Fitting a nanobody to a Streptomyces SseB family protein

How do you cover a greasy patch of protein without stranding the polar groups in and around it? That is the problem posed by this site on an SseB family protein from Streptomyces. Much of it is made of prolines, alanines and branched hydrocarbon side chains, with charged residues and exposed backbone among them. Burying hydrocarbon is generally favorable, but a polar group that loses its water needs a new partner.

The target sequence: MPLADEVAAVHEGQPNPAALIGEFRRTSVLVPLVNDSLMSAELDGIRWIYAFTDEDALSRFAAARGSEPGTEWQYVTAAGARLLDVLIPAMDGPTGVALDAGSEQGAVFPPVAGIVPDSAAVDISNAPHGGNE

The starting nanobody: QWQLVESGGGLVQAGGSLRLSCTASGFTISNYFMAWYRQTAGNEREWVAFIFYSGGTSYAKSVKGRFTISRDNAKNTVYLQMNSLKPEDTAVYYCATLYFSGRDGGLYTYWGQGTPVTVSS

In silico complex, binder last:
Amino acid sequence: MPLADEVAAVHEGQPNPAALIGEFRRTSVLVPLVNDSLMSAELDGIRWIYAFTDEDALSRFAAARGSEPGTEWQYVTAAGARLLDVLIPAMDGPTGVALDAGSEQGAVFPPVAGIVPDSAAVDISNAPHGGNE
Amino acid sequence: QWQLVESGGGLVQAGGSLRLSCTASGFTISNYFMAWYRQTAGNEREWVAFIFYSGGTSYAKSVKGRFTISRDNAKNTVYLQMNSLKPEDTAVYYCATLYFSGRDGGLYTYWGQGTPVTVSS
Repeated sequence: MPLADEVAAVHEGQPNPAALIGEFRRTSVLVPLVNDSLMSAELDGIRWIYAFTDEDALSRFAAARGSEPGTEWQYVTAAGARLLDVLIPAMDGPTGVALDAGSEQGAVFPPVAGIVPDSAAVDISNAPHGGNE
Repeated sequence: QWQLVESGGGLVQAGGSLRLSCTASGFTISNYFMAWYRQTAGNEREWVAFIFYSGGTSYAKSVKGRFTISRDNAKNTVYLQMNSLKPEDTAVYYCATLYFSGRDGGLYTYWGQGTPVTVSS
């Protein structure tokens, strides 16, 4: 899986950021739902949407959260590009993606120029820093 | 046992420079997205800079062109070079990373203790 190869390269000390972002954009990922909302965490003014490369990755996350083996999680499937270009600009406040949580071999995609559209990028638009914009 | 230790803060006149260091132990910084934040009295922490896995960098508009984030993987250390300092840069500066908890699968921020920077007029 090309996305998994690019993530592994990060953890091997040989990241290629353009390839990592490009492969994420082209890959269909699983996004869990909680009460019909996308599962996310808010940390320090940034919301992080949880996304998973496959059902095995989601299962590892579910196990880490204490789910019984075989518990079915509701999720949607979306191309990474749809998350970055459509969903994230529609969110209230700066939003990124946390890929493959529940594993130390995951990656994050922060809401910055070159990853999300400029309108959603904290280094370009009305970012949450300072709280005055 | 993870640890982030910031150093290099202090008092400096406007227009001056400081270099902050953040040395990590218990994990390898090259595998992590690293950040600097700052906090002034009575305010929430404000993002300053990110360094992406490969060394790709991003900066808050208020510091772009003046601050540079970098890292030395051999020393397991992240730096913030702060040039052309202004009084409004006065804050406690924090090094941080995001990590995935093995205990509950959650995403969390690990914070250093902070290093104070004061920029006088």

Residues are numbered sequentially along each chain, so the nanobody's numbers follow no antibody convention. Every structure here is a computational prediction, and every outcome is calculated from the modelled interface rather than measured.

In the starting model, the binder's CDR1 loop meets target His11, Val108 and Pro110. The aromatic residues of CDR2 lie across a proline-rich surface, while CDR3 reaches from target Leu43 and Trp48 to the loop around Ala101. Each mutant is made from the best design so far, called the parent, and compared with it.

Is the Phe100Met+Tyr108Phe mutant predicted to be better, worse or the same as the parent at binding the target?

Result: Better. In CDR3, Met100 keeps the old ring's contacts with target Ala98, Ala101 and Gly106, and trades Val108 for Ala107. Binder residue 108 only grazes target Leu43, with or without its hydroxyl. Nearby, the backbones of binder Gly105 and Gly106 gain hydrogen bonds to target Arg65 and Ala101, and binder Leu107 reaches target Ala98, although binder Phe52 and Leu98 lose some packing. Flexible methionine may let the loop settle more closely, but this mutant cannot separate the two mutations. Both carry forward.

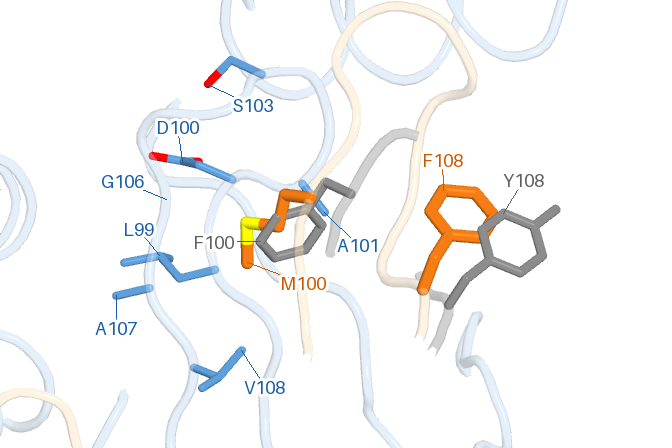
Phe100Met+Tyr108Phe near target Ala101, Gly106, Ala107 and Val108, with old side chains in gray, new ones in orange and target residues in blue. Only one of the repeated predictions is pictured each time, with dashes for its possible hydrogen bonds; the text goes by what most predictions agree on, which may be fewer bonds.

Would the Asp104Val mutant be expected to bind less well than the parent?

Result: No, it is predicted to bind better. This CDR3 position only brushes target Ala64 and Arg65, before and after, so the contacts do not explain the gain. One possibility is that a compact, uncharged residue suits the loop's shape or is easier to strip of water at the rim of the site. Val104 joins the parent.

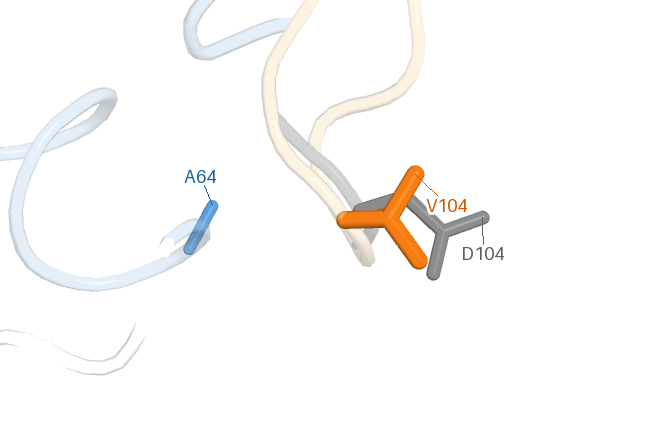
Asp104Val beside target Ala64.

Does Val104Ile+Gly106Val make this nanobody a better binder in the model?

Result: No, a far worse one. The mutant cannot be placed on the target with any confidence, so there are no new contacts to read. In the parent, binder Val104 sits at the edge of the site, while binder Gly106 hydrogen bonds backbone to backbone with target Ala101. A branched side chain at 106 could obstruct that close approach, though the isoleucine may share the blame. Neither mutation is kept.

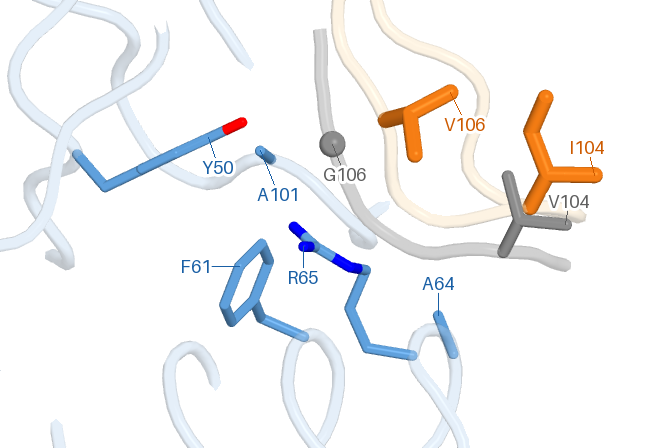
Val104Ile+Gly106Val with target Tyr50, Phe61, Ala64, Arg65 and Ala101.

Weaker or stronger: the predicted binding with Met100Phe?

Result: Weaker. The restored CDR3 ring touches everything the methionine does, plus target Glu104 and Val108, but the backbone of binder Gly102 loses a hydrogen bond to that glutamate. The rigid ring may fit this stretch of target less comfortably despite touching more of it. Because only one residue changes, this reversal shows that the model prefers Met100 in its own right, and methionine stays.

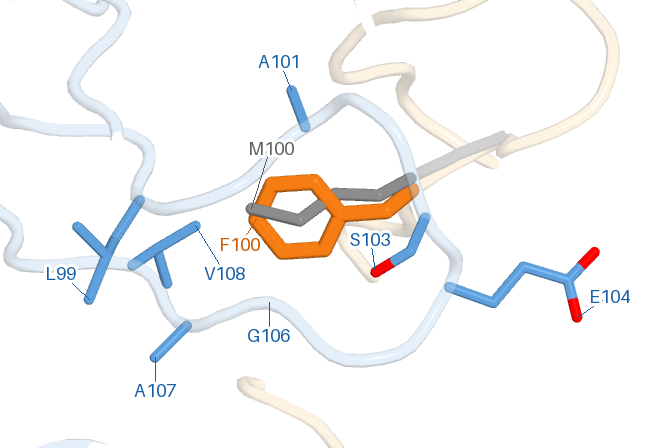
Met100Phe among target Ala101, Glu104, Gly106, Ala107 and Val108.

At a best estimate, does Tyr53Leu strengthen, weaken or preserve binding?

Result: It weakens binding greatly, by this prediction. In the parent, Tyr53 of CDR2 nestles against target Val10, Pro15, Leu20 and Ala107 and hydrogen bonds to the backbone of target Val108. With leucine, no reliable arrangement of the complex emerges. Leucine is hydrophobic, but it lacks the reach, flat face and hydroxyl that probably anchor this loop. The parent keeps Tyr53.

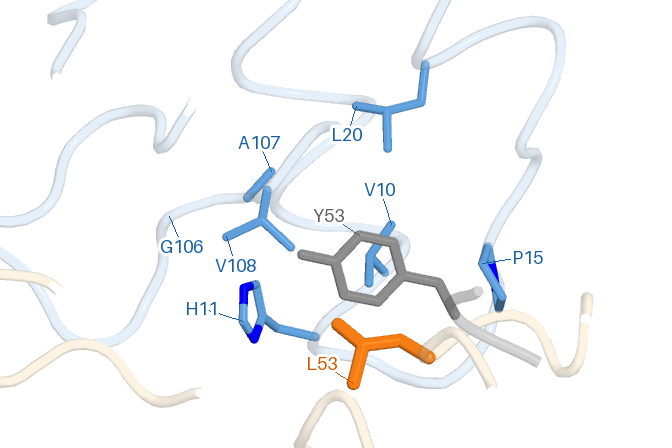
Tyr53Leu with target Val10, Pro15, Leu20, Ala107 and Val108.

For predicted binding, is Val104Trp better, worse or the same as the parent?

Result: Worse. For all its size, tryptophan only skims target Ala64 and Arg65, as valine does, and the hydrogen bond from binder Gly102 to target Glu104 disappears. There seems to be no pocket here to reward a large ring, which may instead disturb CDR3. Val104 remains.

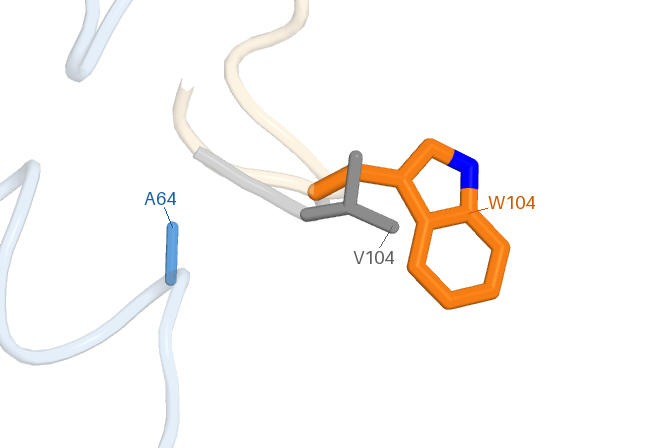
Val104Trp beside target Ala64.

Would the Ser54Gly mutant bind less well than the parent in the model?

Result: No, it is predicted to bind better. Ser54 of CDR2 rests against target Pro15, whereas glycine makes only glancing contact with Pro15 and Pro17. Hydrogen bonds from binder Ser58 to target Asp123 and from binder Gly102 to target Glu104 are also lost, so the contacts offer no explanation. Glycine may relieve crowding or permit a more comfortable turn beside binder Tyr53. The gain also warns against blaming the earlier setbacks on the Gly102 bond alone. Gly54 carries forward.

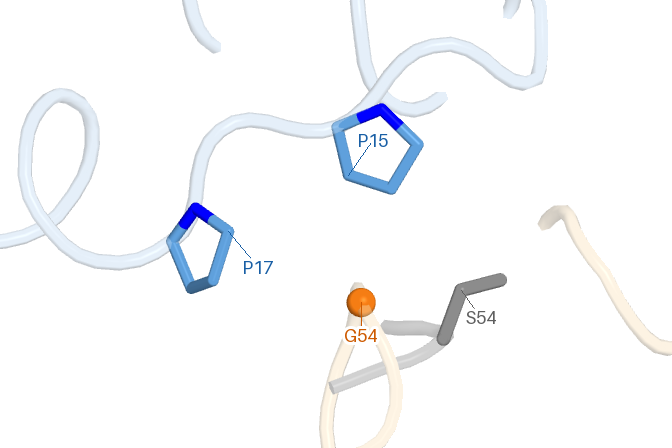
Ser54Gly next to target Pro15 and Pro17.

With Gly54 now next door, does Tyr53Leu make a better predicted binder?

Result: No, a much worse one. This time there is a complex to inspect. Leucine still meets target Val10 and Pro15, but loses Leu20, Ala107 and Val108, including the backbone hydrogen bond. Binder Asn31 also lets go of target His11. The bonds from binder Ser58 and Gly102 return without making up the difference, which suggests that filling the tyrosine's pocket matters more. Tyr53 is retained.

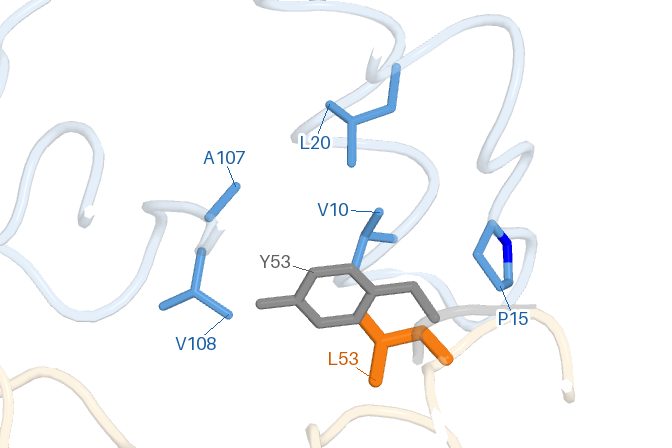
Tyr53Leu shown against target Val10, Pro15, Leu20, Ala107 and Val108.

Weaker or stronger in the model: the binder with Gly105Pro?

Result: Weaker. Proline lies against target Phe61, Ala64 and Arg65, but the hydrogen bond from this CDR3 position's backbone to Arg65 is gone. Proline restricts backbone angles and has no amide hydrogen, and its added packing apparently does not pay for the altered backbone. The parent keeps Gly105.

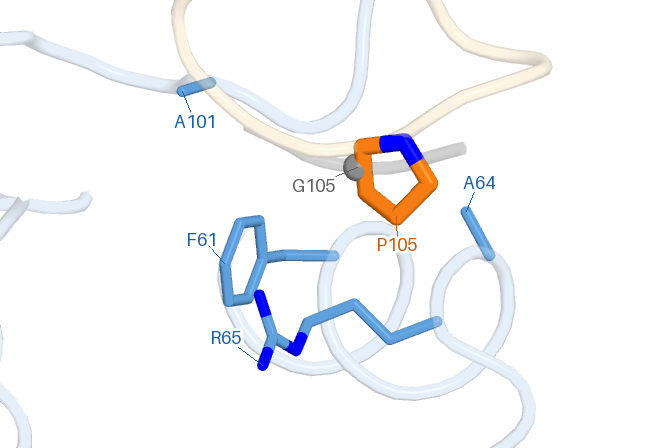
Gly105Pro with target Phe61, Ala64, Arg65 and Ala101.

Is Ser101Met expected to strengthen, weaken or preserve binding?

Result: Weaken it, by this estimate. The CDR3 serine lightly touches the target loop from Ala101 to Glu104, while methionine brushes only Ala101. So small a change in contacts explains little, though the longer, greasy side chain seems to find nowhere to bury itself. Ser101 stays.

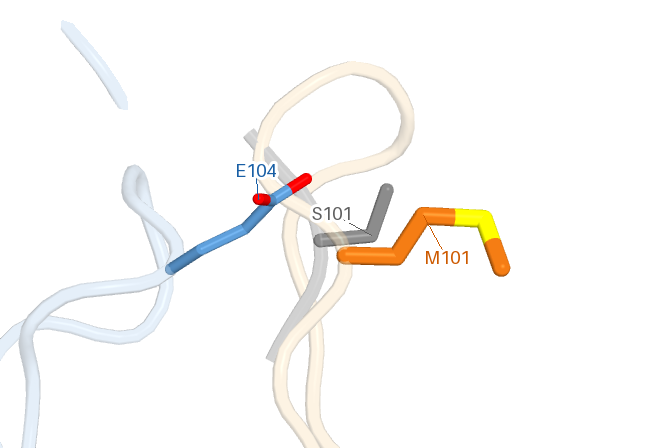
Ser101Met near target Glu104.

Is the predicted binding of Gly106Gln better, worse or the same as the parent's?

Result: Worse. The backbone hydrogen bond between binder residue 106 and target Ala101 gives way to faint contacts with target Tyr50, Phe61 and Arg65. Elsewhere in CDR3, Met100 gains a backbone bond to target Gly102, and Leu107 trades packing against target Val108 for Tyr50. The loop appears to shift to make room for a side chain, which also fits the result for the mutant containing Gly106Val. Glycine is kept.

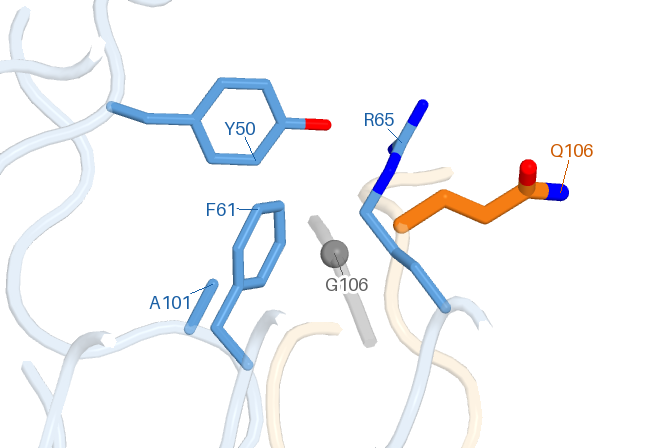
Gly106Gln among target Tyr50, Phe61, Arg65 and Ala101.

Would Gly54Leu be predicted to bind less well than the parent?

Result: Yes, far less well. Leucine presses against target Pro15 and Pro17, but binder Phe52 loses its hold on target Pro17 and Ile21. The binder's Ser58 and Gly102 hydrogen bonds again return to no avail. Predictions at position 54 now favor glycine over both serine and leucine, suggesting that bulk here props CDR2 away from the surface. Gly54 remains.

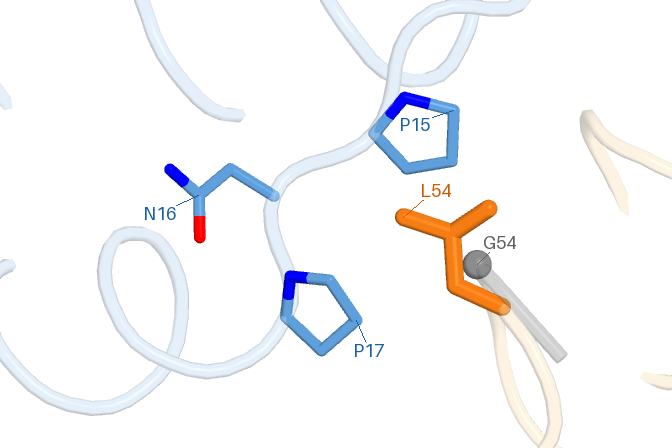
Gly54Leu beside target Pro15, Asn16 and Pro17.

Does Tyr53Phe make the nanobody a better binder, as modelled?

Result: No, a far worse one. Removing just the hydroxyl eliminates the hydrogen bond to the backbone of target Val108. The ring keeps target Pro15 and Leu20 and picks up Pro17, but leaves Val10, Ala107 and Val108. Binder Phe52 loses target Pro17 and Ile21, and binder Asn31 loses its bond to target His11. The hydroxyl probably fixes the ring's position and, through it, that of its neighbors. The parent is unchanged.

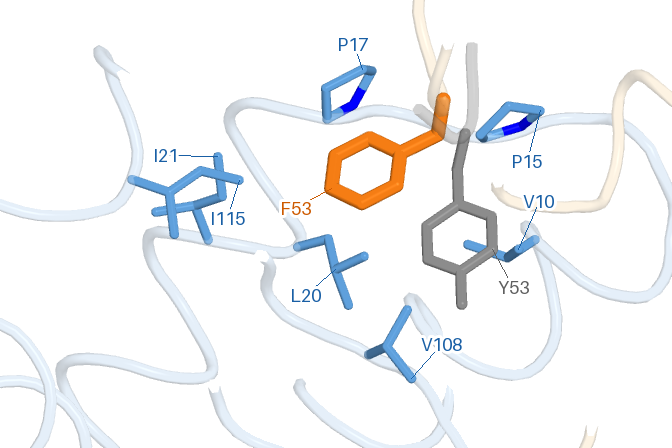
Tyr53Phe with target Val10, Pro15, Pro17, Leu20 and Val108.

Weaker or stronger: predicted binding with Asn31Ile+Thr109Lys?

Result: Much weaker. In CDR1, isoleucine still lies against target His11 but cannot replace asparagine's hydrogen bond to its backbone. In CDR3, lysine forms a salt bridge with target Asp44, which the parent's threonine hardly touches. Meanwhile, binder Phe52 loses target Ile21 and binder Tyr53 loses target Ala107. The new charge pair evidently does not offset the losses, but neither mutation can be blamed separately. Both are dropped.

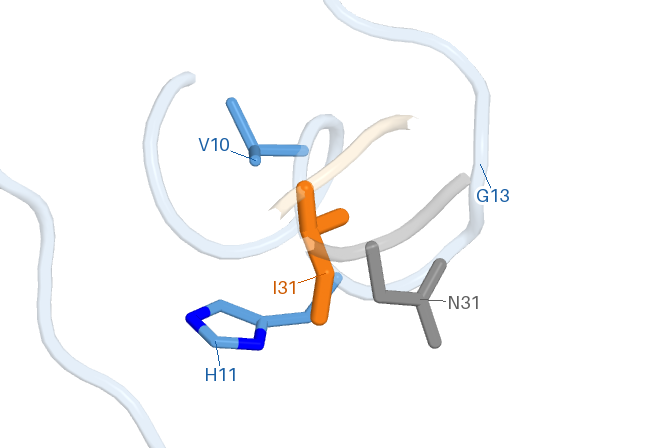
Asn31Ile near target Val10, His11 and Gly13.

What is the best estimate for Arg103Leu+Leu107Ile: does it strengthen, weaken or preserve binding?

Result: It roughly preserves binding, by this prediction. Binder residue 103 just grazes target Ala64 in either form. Further along CDR3, Ile107 keeps leucine's contacts with target Leu43, Trp48 and Ala98 and its backbone hydrogen bond to target Tyr50, while packing against Tyr50 in place of Val108. This looks like an even exchange between similar side chains, although opposing effects of the two mutations could cancel. The parent stands.

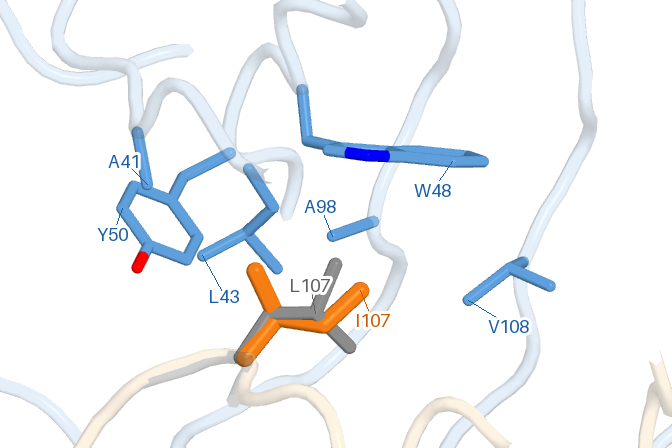
Leu107Ile among target Leu43, Trp48, Tyr50, Ala98 and Val108.

The best design overall is Ser54Gly+Phe100Met+Asp104Val+Tyr108Phe. It is predicted to bind far better than the starting nanobody, and its interface is modelled with confidence.

Its sequence: QWQLVESGGGLVQAGGSLRLSCTASGFTISNYFMAWYRQTAGNEREWVAFIFYGGGTSYAKSVKGRFTISRDNAKNTVYLQMNSLKPEDTAVYYCATLYMSGRVGGLFTYWGQGTPVTVSS

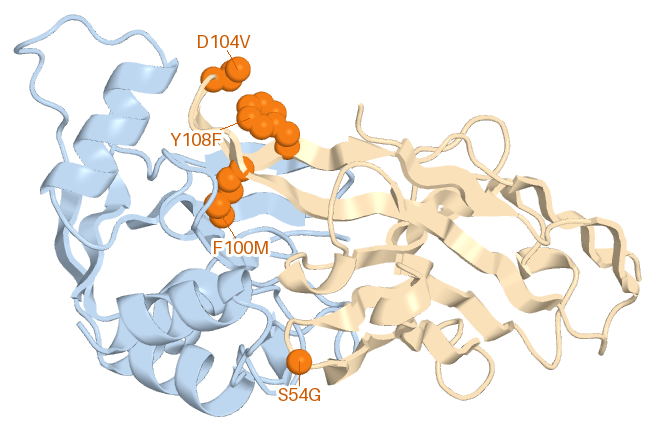
The whole final complex, with the target in pale blue, the binder in pale orange and the side chains that differ from the start as orange spheres.

For this target, the predictions favor a broad hydrophobic face held in place by hydrogen bonds involving backbone. The clearest requirement is tyrosine at binder position 53, with its ring against target Val10, Pro15 and Leu20 and its hydroxyl reaching the backbone of Val108. Binder Phe33, Phe50 and Phe52 surround target Pro110, binder Asn31 bonds to target His11, and framework Tyr37, Trp47, Lys61 and Trp111 extend the interface, though none of these is tested alone. In CDR3, the models favor methionine over phenylalanine at 100, serine over methionine at 101, and compact valine over aspartate or tryptophan at 104. Either leucine or isoleucine appears to suit 107, and the contribution of Phe108 is unresolved.

The predictions also favor glycine at binder positions 54, 105 and 106, where the loops seem to need room or backbone freedom. They argue against adding bulk there, against placing large hydrophobic residues on the rim, and against giving up the hydrogen bonds at 53, 105 and 106 for the sake of a greasier surface or extra contacts.